Researcher: The site on this target is awkward. A greasy ring, Phe70, sits in a loop among polar neighbours, Asn71 and Asn74, with Ile50, Ala78 and Leu79 adding more oily surface and Asn82 lying at the far edge. A binder has to cover the grease without leaving the amides unsatisfied. What are we working with?

Modeller: The target is an MGMT family protein from Bacillota, and the binder is a nanobody, which reaches it mainly through three variable loops. Structures and binding outcomes alike are predictions computed from modelled complexes, not measurements. Both chains are numbered sequentially.

Researcher: Here are the starting sequences.
Target: MTSFQKIVYEATKRIPFGKVATYQDIATMIGMPKAVRAVGNALHNNPEMITIPCHRIVNSRGGLARNFGFNGLNGQKALLENEGIVVKDYRVNLSVYRALTL
Starting binder: EVQLVESGGGLVQPGGSLRLSCAASGRSSSALYMGWFRQAPGKGRELVASIGRSGTDTYYPDSVEGRFTISRDNAKRMVYLQMNSLRAEDTAVYYCAALLILSTGLPALYWGQGTQVTVSS

The predicted pose of the binder on its target:
Amino acid sequence: MTSFQKIVYEATKRIPFGKVATYQDIATMIGMPKAVRAVGNALHNNPEMITIPCHRIVNSRGGLARNFGFNGLNGQKALLENEGIVVKDYRVNLSVYRALTL
Amino acid sequence: EVQLVESGGGLVQPGGSLRLSCAASGRSSSALYMGWFRQAPGKGRELVASIGRSGTDTYYPDSVEGRFTISRDNAKRMVYLQMNSLRAEDTAVYYCAALLILSTGLPALYWGQGTQVTVSS
């Protein structure tokens, strides 16, 4: 695991149960606001991501990840719904569910 | 508890086929997803196929799409991976995995012991 992956994973662990953050939120939190794609790559290349709650990370429009590491869109949807998050058309309402502080 | 036991690995020639089996027991029938991961020497584990509880919600990465097929038989508690058109790059230890939601609401990931697949001429 690279130093960058570790930093991204530690930031991801801060997202509370029942809340989401965007890839931009994570990039900003780690002090690398331009590294949004690198954040996405770090999260999607590791099967350990279930123990790191990467299912709580969505895009800037609340959209789920097509390549989510266990069964794609439906896998991420199921994990979010288990936390009481309403998912509609593979999107989450950021005004309701986006974590206020990380 | 979830127990996963893989079988069906072996040595096969390039272009050949192999079928892996995963016998699942315990709480595996409540798994949200079952899947197959692989790990080549010196590399991390990567997902090669997954399947939902119903048996119809499947997923494959581009590297194996069209060549590998996952299926399950819920009555026998078996999950299968049919691997066709095998290449040297498919050489790896293959692991059966189960994703469950525990009674606490937290997800849990369970692994089998792995079965070796070697593709060489």
What would you expect if Tyr33 to Phe, Leu99 to Phe and Pro107 to Ala were applied together?

Modeller: Expect much weaker binding, by prediction, so the start remains the running best. In the start, first-loop Tyr33 packs on the target's Phe70, Asn71 and Gly75 and hydrogen-bonds to the backbone of Asn74. In the third loop, Leu99 packs on Ile50 and Phe70, and Pro107 on Ile50. The variant's modelled contacts are too uncertain to read. Phe99 may be too bulky for its spot, but the three mutations can't be separated.

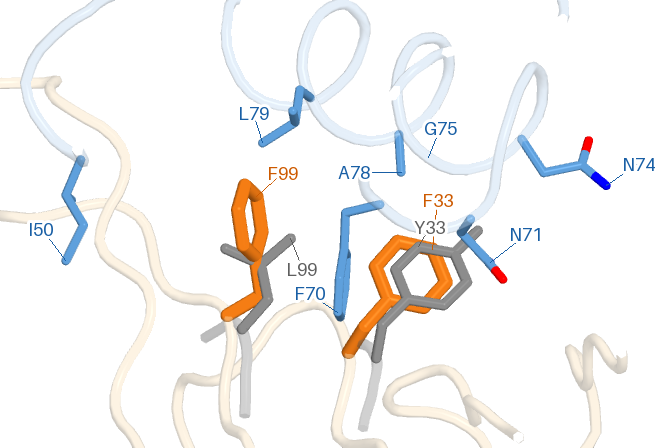
Tyr33 to Phe and Leu99 to Phe near the target's Ile50, Phe70 and Asn74, with the old side chains gray, the new ones orange and the target's residues blue. Throughout, dashed lines are the polar contacts of just the one model drawn; the text counts only contacts that most of the models share.

Researcher: Relative to the running best, is a variant with Asp57 to His, Tyr59 to Leu and Leu109 to Trp tighter or looser?

Modeller: Much looser, the model predicts, and it is dropped. Second-loop Asp57 hydrogen-bonds to the target's Asn71 and Asn74, its neighbour Tyr59 packs on Asn71, and third-loop Leu109 packs on Phe70. None of the replacements has a trustworthy placement. One plausible factor is the loss of a small, acidic partner for the two asparagines, though all three contact positions change at once.

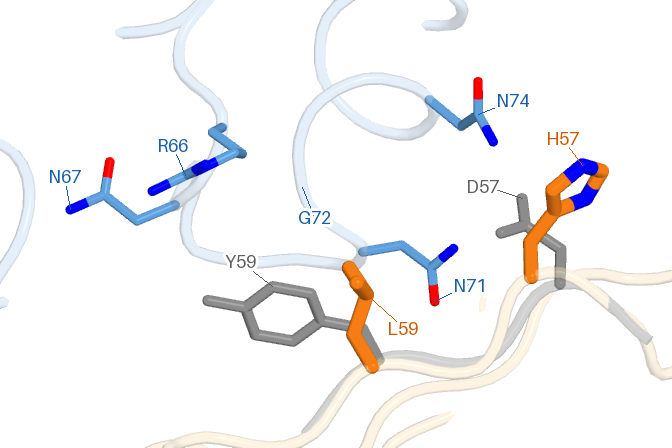
Asp57 to His and Tyr59 to Leu, laid onto the earlier design's pose, near the target's Asn71 and Asn74.

Researcher: True or false: the variant with Tyr59 to Ile and Leu99 to Ile binds less tightly than the running best.

Modeller: True, as predicted; it is plainly weaker, and the start stays in place. Tyr59 gives up an aromatic ring that lies on the target's Asn71. Leu99 to Ile keeps the size and greasiness that face Ile50 and Phe70 but moves the branch point, so shape may matter there. The new contacts are not modelled reliably enough to say which mutation costs more.

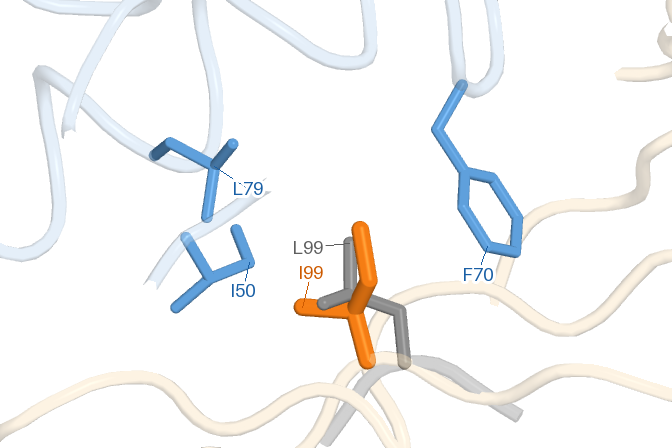
Leu99 to Ile near the target's Ile50, Phe70 and Leu79.

Researcher: Would Met34 to Trp plus Asp57 to His tighten or loosen the grip on the target?

Modeller: Loosen it, and by a lot, according to the prediction. The start is kept. Met34, at the end of the first loop, makes only a marginal contact with the target's Phe70, while Asp57 holds Asn71 and Asn74 by hydrogen bonds. Trp is much larger than Met and may crowd its surroundings; His replaces the short acid with a bigger ring. The model gives no dependable view of either, so the blame stays shared.

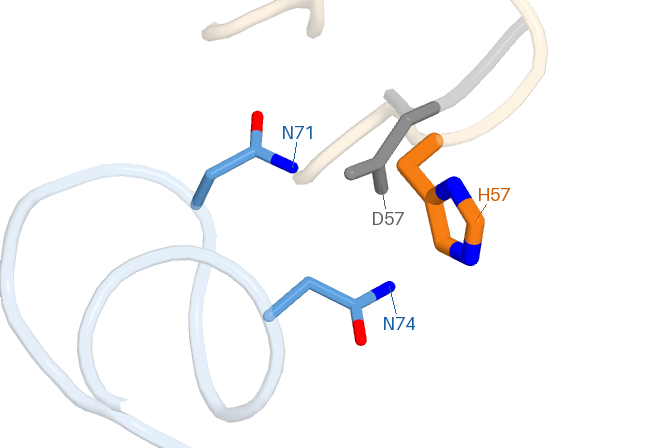
Asp57 to His, laid onto the earlier design's pose, near the target's Asn71 and Asn74.

Researcher: If Ser50 to Thr and Tyr59 to Arg went into the binder, would the complex be more or less stable?

Modeller: Far less stable, by the model's estimate, and the running best is unchanged. Ser50, in the second loop, packs on the target's Phe70 and hydrogen-bonds to Asn71. Thr keeps the hydroxyl but adds a methyl group, which may not fit. Arg59 trades an aromatic ring on Asn71 for a flexible positive charge. With the variant's pose unsettled, neither effect can be isolated.

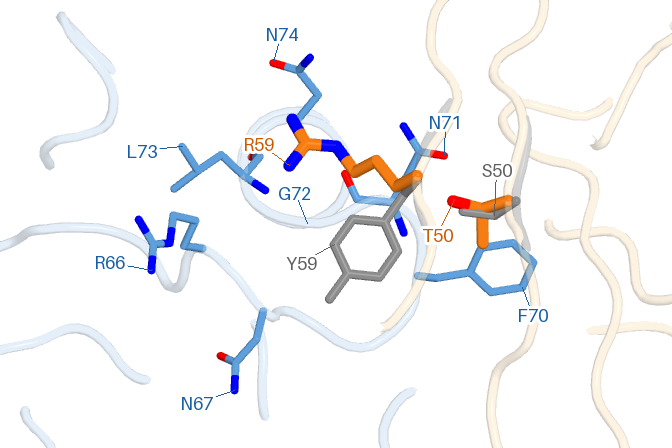
Ser50 to Thr and Tyr59 to Arg, laid onto the earlier design's pose, near the target's Phe70, Asn71 and Asn74.

Researcher: What verdict would you give Ile51 to His, Pro107 to Val and Leu109 to Arg?

Modeller: Unfavourable; predicted binding drops sharply, and the start carries on. Ile51 only grazes the target's Asn71, but Pro107 packs on Ile50 and Leu109 on Phe70. Arg109 would bring charge to a greasy contact, a likely penalty. The modelled interface is too vague to show where the new side chains go, and the other two mutations may contribute.

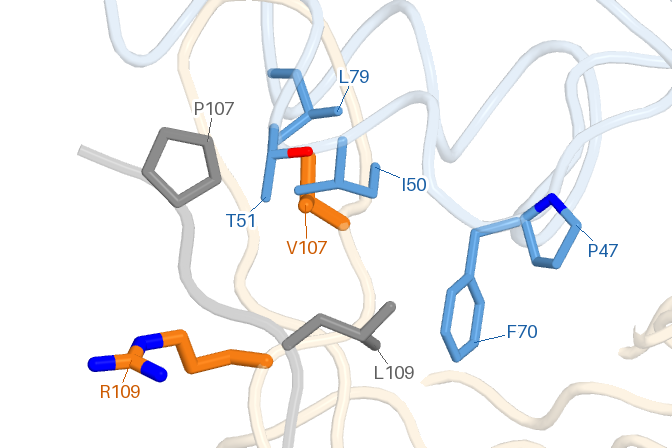
Pro107 to Val and Leu109 to Arg, laid onto the earlier design's pose, near the target's Ile50 and Phe70.

Researcher: What would you expect if Gly35 to Leu and Pro107 to Phe were introduced together?

Modeller: Expect far weaker binding, on the prediction, with no change to the running best. Gly35 lies at the end of the first loop, just within reach of the target's Phe70, and Pro107 packs on Ile50. Both mutations add considerable bulk, which may be more than this close-packed region allows. No clear set of new contacts emerges to test that idea.

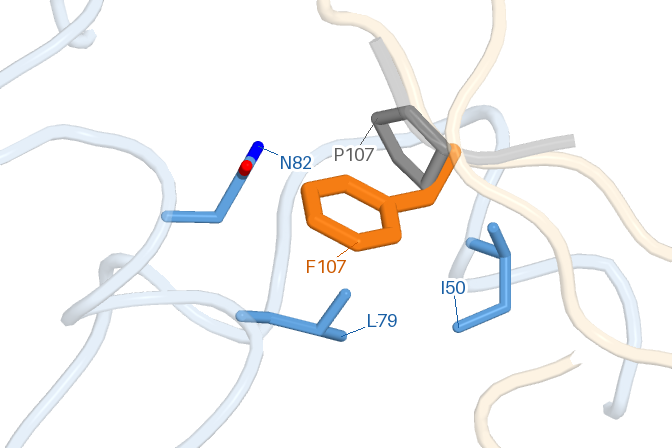
Pro107 to Phe, laid onto the earlier design's pose, near the target's Ile50, Leu79 and Asn82.

Researcher: Is the variant with Leu32 to Met, Tyr33 to Phe and Ser50 to Pro a tighter or a looser binder than the running best?

Modeller: Looser, the prediction says, by a plain margin; the start is retained. First-loop Leu32 packs on the target's Ala78 and Leu79, and Tyr33 beside it covers Phe70, Asn71 and Gly75. Ser50 hydrogen-bonds to Asn71, and Pro has no hydroxyl to do so, which probably hurts. The replacements' own contacts remain unresolved, so Met32 and Phe33 can't be judged separately.

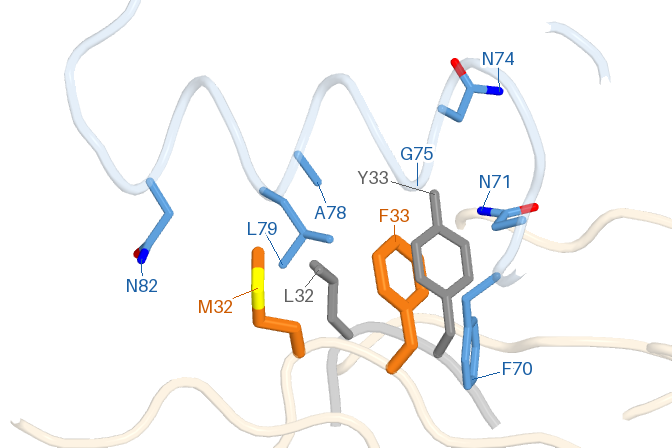
Leu32 to Met and Tyr33 to Phe near the target's Phe70, Asn74, Ala78 and Leu79.

Researcher: True or false: Asp57 to His with Gly105 to Asp gives weaker binding than the running best.

Modeller: True, and the predicted loss is large, so this variant is set aside. Asp57 again loses its place as the acidic partner of the target's Asn71 and Asn74. Gly105, in the third loop, lightly touches Phe17 and Asn82; Asp there adds a negative charge near an aromatic ring. Either could matter, and the uncertain pose doesn't decide between them.

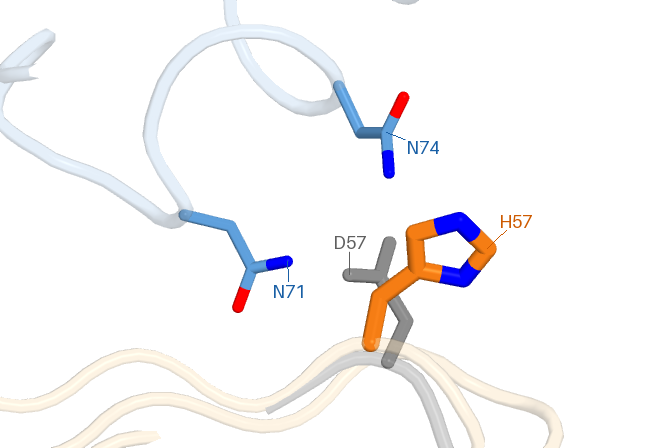
Asp57 to His, laid onto the earlier design's pose, near the target's Asn71 and Asn74.

Researcher: Would Leu32 to Tyr and Asp57 to Leu tighten or loosen the grip?

Modeller: Loosen it greatly, in the model's view, and the start still leads. Leu57 is greasy and cannot hydrogen-bond through its side chain to the target's Asn71 and Asn74 as Asp57 does, a likely cost. Tyr32 puts a larger, partly polar ring where Leu32 packs on Ala78 and Leu79. Its effect is hidden behind the other mutation, and neither contact is modelled with confidence.

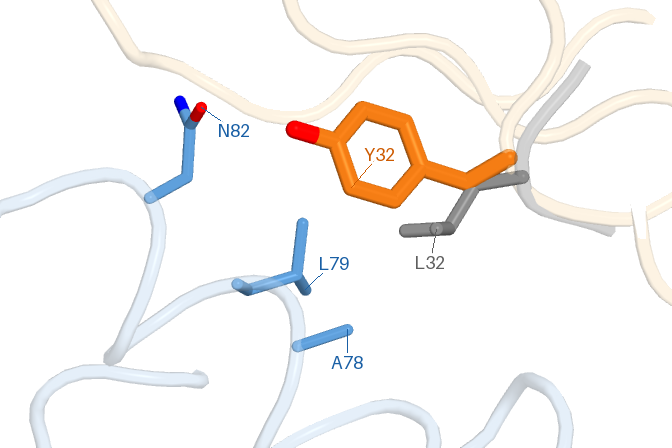
Leu32 to Tyr near the target's Ala78, Leu79 and Asn82.

Researcher: With Ser28 to Thr and Ala108 to Glu, would the complex be more or less stable?

Modeller: About equally stable, as predicted, so the start is not replaced. Ser28, in the first loop, and Ala108, in the third, have no steady contact with the target, and neither do Thr28 and Glu108. That probably explains the small effect. Leu99 does lose its packing on the target's Ile50, without a visible penalty in the outcome.

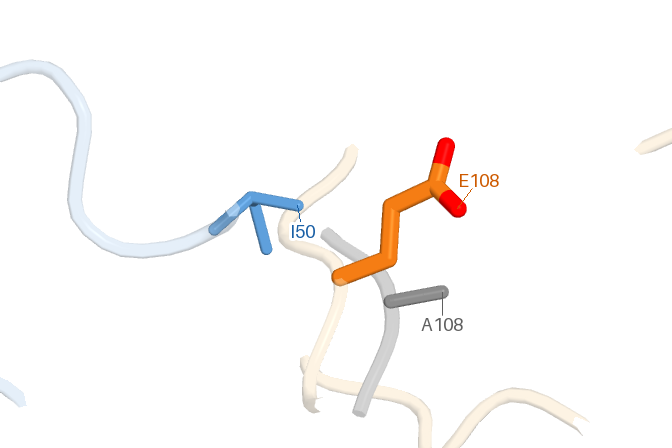
Ala108 to Glu, with the target's Ile50 nearby.

Researcher: What verdict would you give Tyr33 to Phe with Leu106 to Pro?

Modeller: Favourable; predicted binding goes up, and this variant becomes the running best. Phe33 gives up the hydrogen bond to the target's Asn74 backbone but still packs on Phe70, Asn71 and Gly75, and now on Asn74 too. Pro106, in the third loop, touches nothing steadily, as Leu106 did. Elsewhere Ser50 gains packing on Asn71, Ile101 on Ala78 and Pro107 on Leu79, while Leu32 loses Ala78. A greasy ring evidently suits position 33 in this setting, but the gain belongs to the pair.

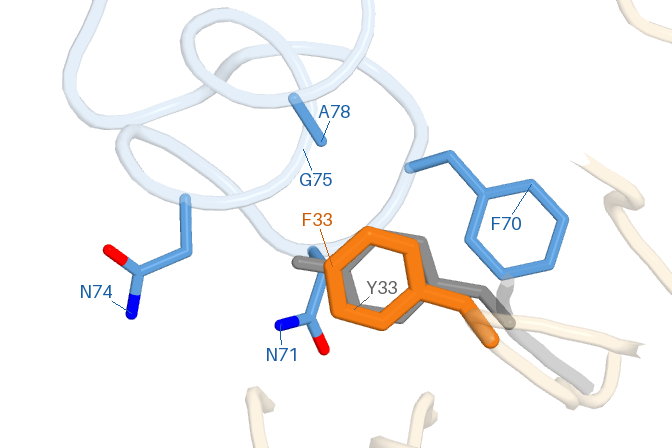
Tyr33 to Phe near the target's Phe70, Asn71, Asn74 and Ala78.

Researcher: Building on that, what would you expect from Leu32 to Tyr, Ala97 to Tyr and Leu99 to Ile?

Modeller: Expect much weaker binding, the model suggests; the Phe33 and Pro106 design stays the running best. Leu32 now makes only slight contact with the target's Ala78, but Ala97 and Leu99, both in the third loop, pack on Phe70. Tyr97 is far larger than Ala and may not fit against that ring. The pose is too doubtful to divide the loss among the three.

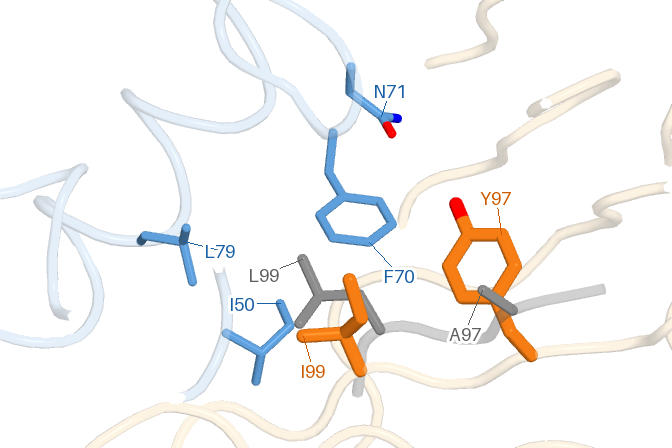
Ala97 to Tyr and Leu99 to Ile near the target's Ile50, Phe70 and Leu79.

Researcher: Is the variant with Ser103 to Thr, Thr104 to Ser and Gly105 to Ile tighter or looser?

Modeller: Neither; predicted affinity roughly matches the running best, which is kept. These third-loop residues have no steady contact beforehand, and afterwards only Ile105 brushes the target's Asn82. Phe33 gains Ala78 but loses Gly75, and Tyr59 loses Asn71 and Gly72. The contacts alone don't explain why these shifts leave the outcome level.

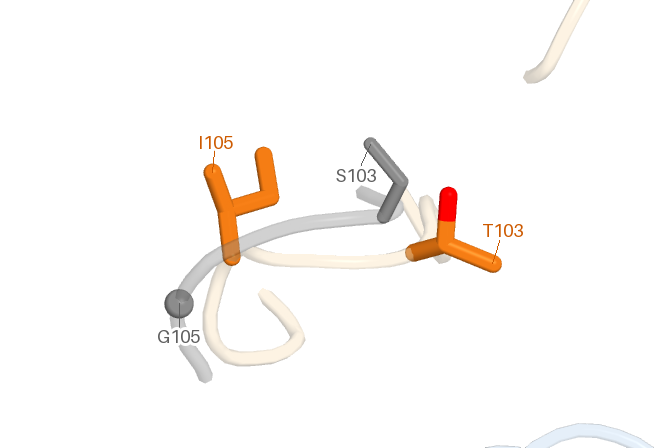
Ser103 to Thr and Gly105 to Ile, with no target residue close enough to be drawn.

Researcher: True or false: Leu32 to Glu with Pro107 to Ala makes the binder weaker than the running best.

Modeller: False; it is predicted to bind better, and both mutations are carried forward. Glu32 has no steady contact, but Leu32 was making very little. Ala107 only skims the target's Ile50, Leu79 and Asn82, where Pro107 packed on the first two. Phe33 gains packing on Ala78. The contacts show a modest rearrangement, not a clear cause, and the credit can't be split.

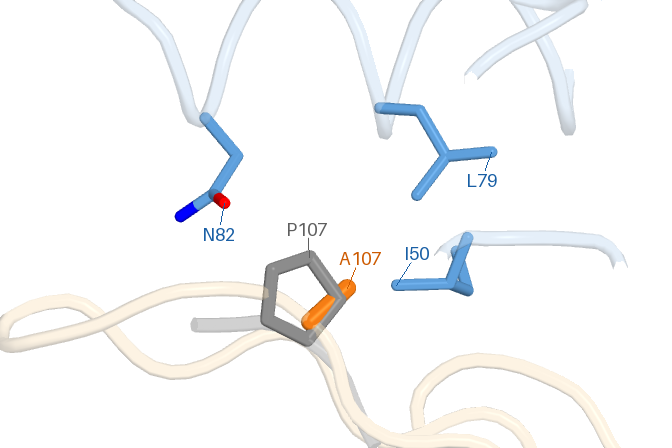
Pro107 to Ala near the target's Ile50, Leu79 and Asn82.

Researcher: Next, would Ile101 to Leu, Leu102 to Arg and Gly105 to Ile tighten or loosen the grip?

Modeller: Tighten it, by prediction, and this variant takes over as the running best. All three lie in the third loop. Leu101 keeps the target's Ala78 and Asn82 but loses Leu79. Position 102 keeps its backbone hydrogen bond to Asn82, and the backbones of Ile105 and Ser103 now bond there too. Pro106 gains packing on Phe17. The added backbone bonds probably help, though no single mutation can claim them.

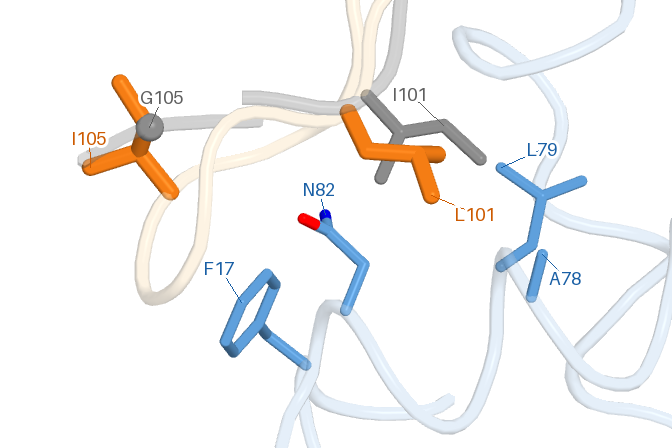
Ile101 to Leu and Gly105 to Ile near the target's Phe17, Ala78, Leu79 and Asn82.

Researcher: If Ser50 to Ala and Asp57 to Glu went in, would the complex be more or less stable?

Modeller: Much less stable, the prediction indicates, and the running best holds. Ser50 packs on the target's Phe70 and Asn71 and hydrogen-bonds to both the backbone and side chain of Asn71. Ala has no hydroxyl, so those bonds would be lost. Glu57 keeps the negative charge of Asp57, which bonds to Asn71, but is longer, and may fit less well. The new arrangement can't be read reliably.

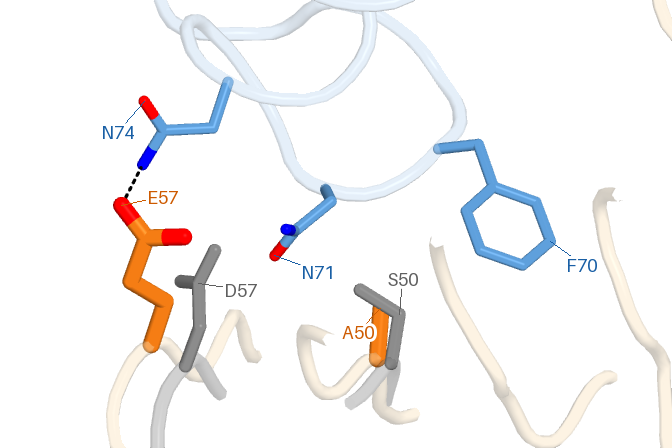
Ser50 to Ala and Asp57 to Glu near the target's Phe70, Asn71 and Asn74.

Researcher: And your verdict on Gly35 to Ser, Thr58 to Ile and Leu101 to Thr?

Modeller: Unfavourable; predicted binding falls steeply, so the previous design is retained. Ser35 gains packing on the target's Phe70, and Phe33 gains Asn74. Against that, Ile58 loses a faint touch on Asn71, and Thr101, smaller and more polar than Leu, keeps Asn82 but loses Ala78. Ser50 loses Phe70 and its bond to the Asn71 backbone, and Asp57 loses its bond to Asn71. Those polar losses probably weigh heavily, whichever mutation causes them.

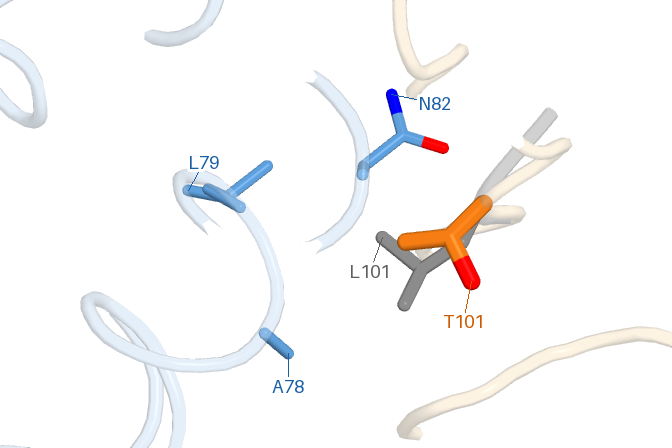
Leu101 to Thr near the target's Ala78, Leu79 and Asn82.

Researcher: So which design ends up best overall?

Modeller: The one carrying Glu32, Phe33, Leu101, Arg102, Ile105, Pro106 and Ala107, predicted to bind far better than the start.
Final binder: EVQLVESGGGLVQPGGSLRLSCAASGRSSSAEFMGWFRQAPGKGRELVASIGRSGTDTYYPDSVEGRFTISRDNAKRMVYLQMNSLRAEDTAVYYCAALLLRSTIPAALYWGQGTQVTVSS

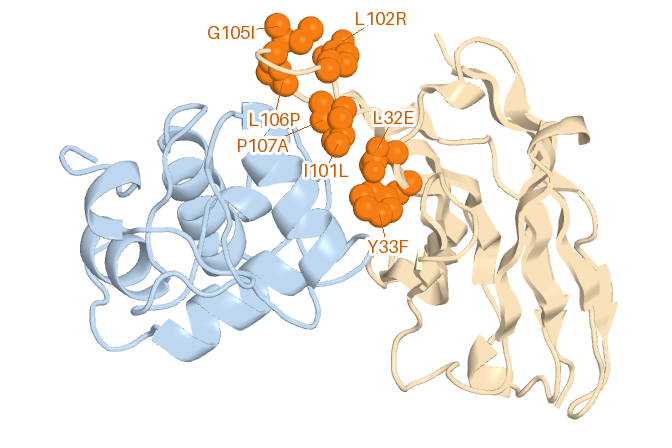
The whole final complex, with the target pale blue, the binder pale orange and the side chains that differ from the start shown as orange spheres.

Researcher: What does this target want from a binder?

Modeller: The predictions favor a greasy cover for the target's Phe70, framed by precise polar contacts. Phe33 suits the centre, though Phe there also appears in losing combinations. Leu99 and Leu109 look worth keeping: Phe or Ile at 99, and Trp or Arg at 109, occur only in weaker variants. Small Ala97 also seems best left alone.

Around Asn71, keep Ser50, Asp57 and Tyr59: a small hydroxyl, a short acid and an aromatic ring. Every substitution tried at these three accompanies a loss, but always alongside other mutations, so the case is suggestive, not proven.

At the Asn82 edge, favor a third loop whose backbone can hydrogen-bond, with a greasy Leu or Ile at 101. Ile105 is level in one combination and better in another, while Asp105 appears only in a losing one. Position 107 tolerates Ala in the best design, but Val and Phe come only with losses. Position 32 needs no greasy contact, since Glu32 is carried in the best design.

Avoid bulk at 34, 35 and 97, and don't trade away the polar contacts to Asn71 for extra grease.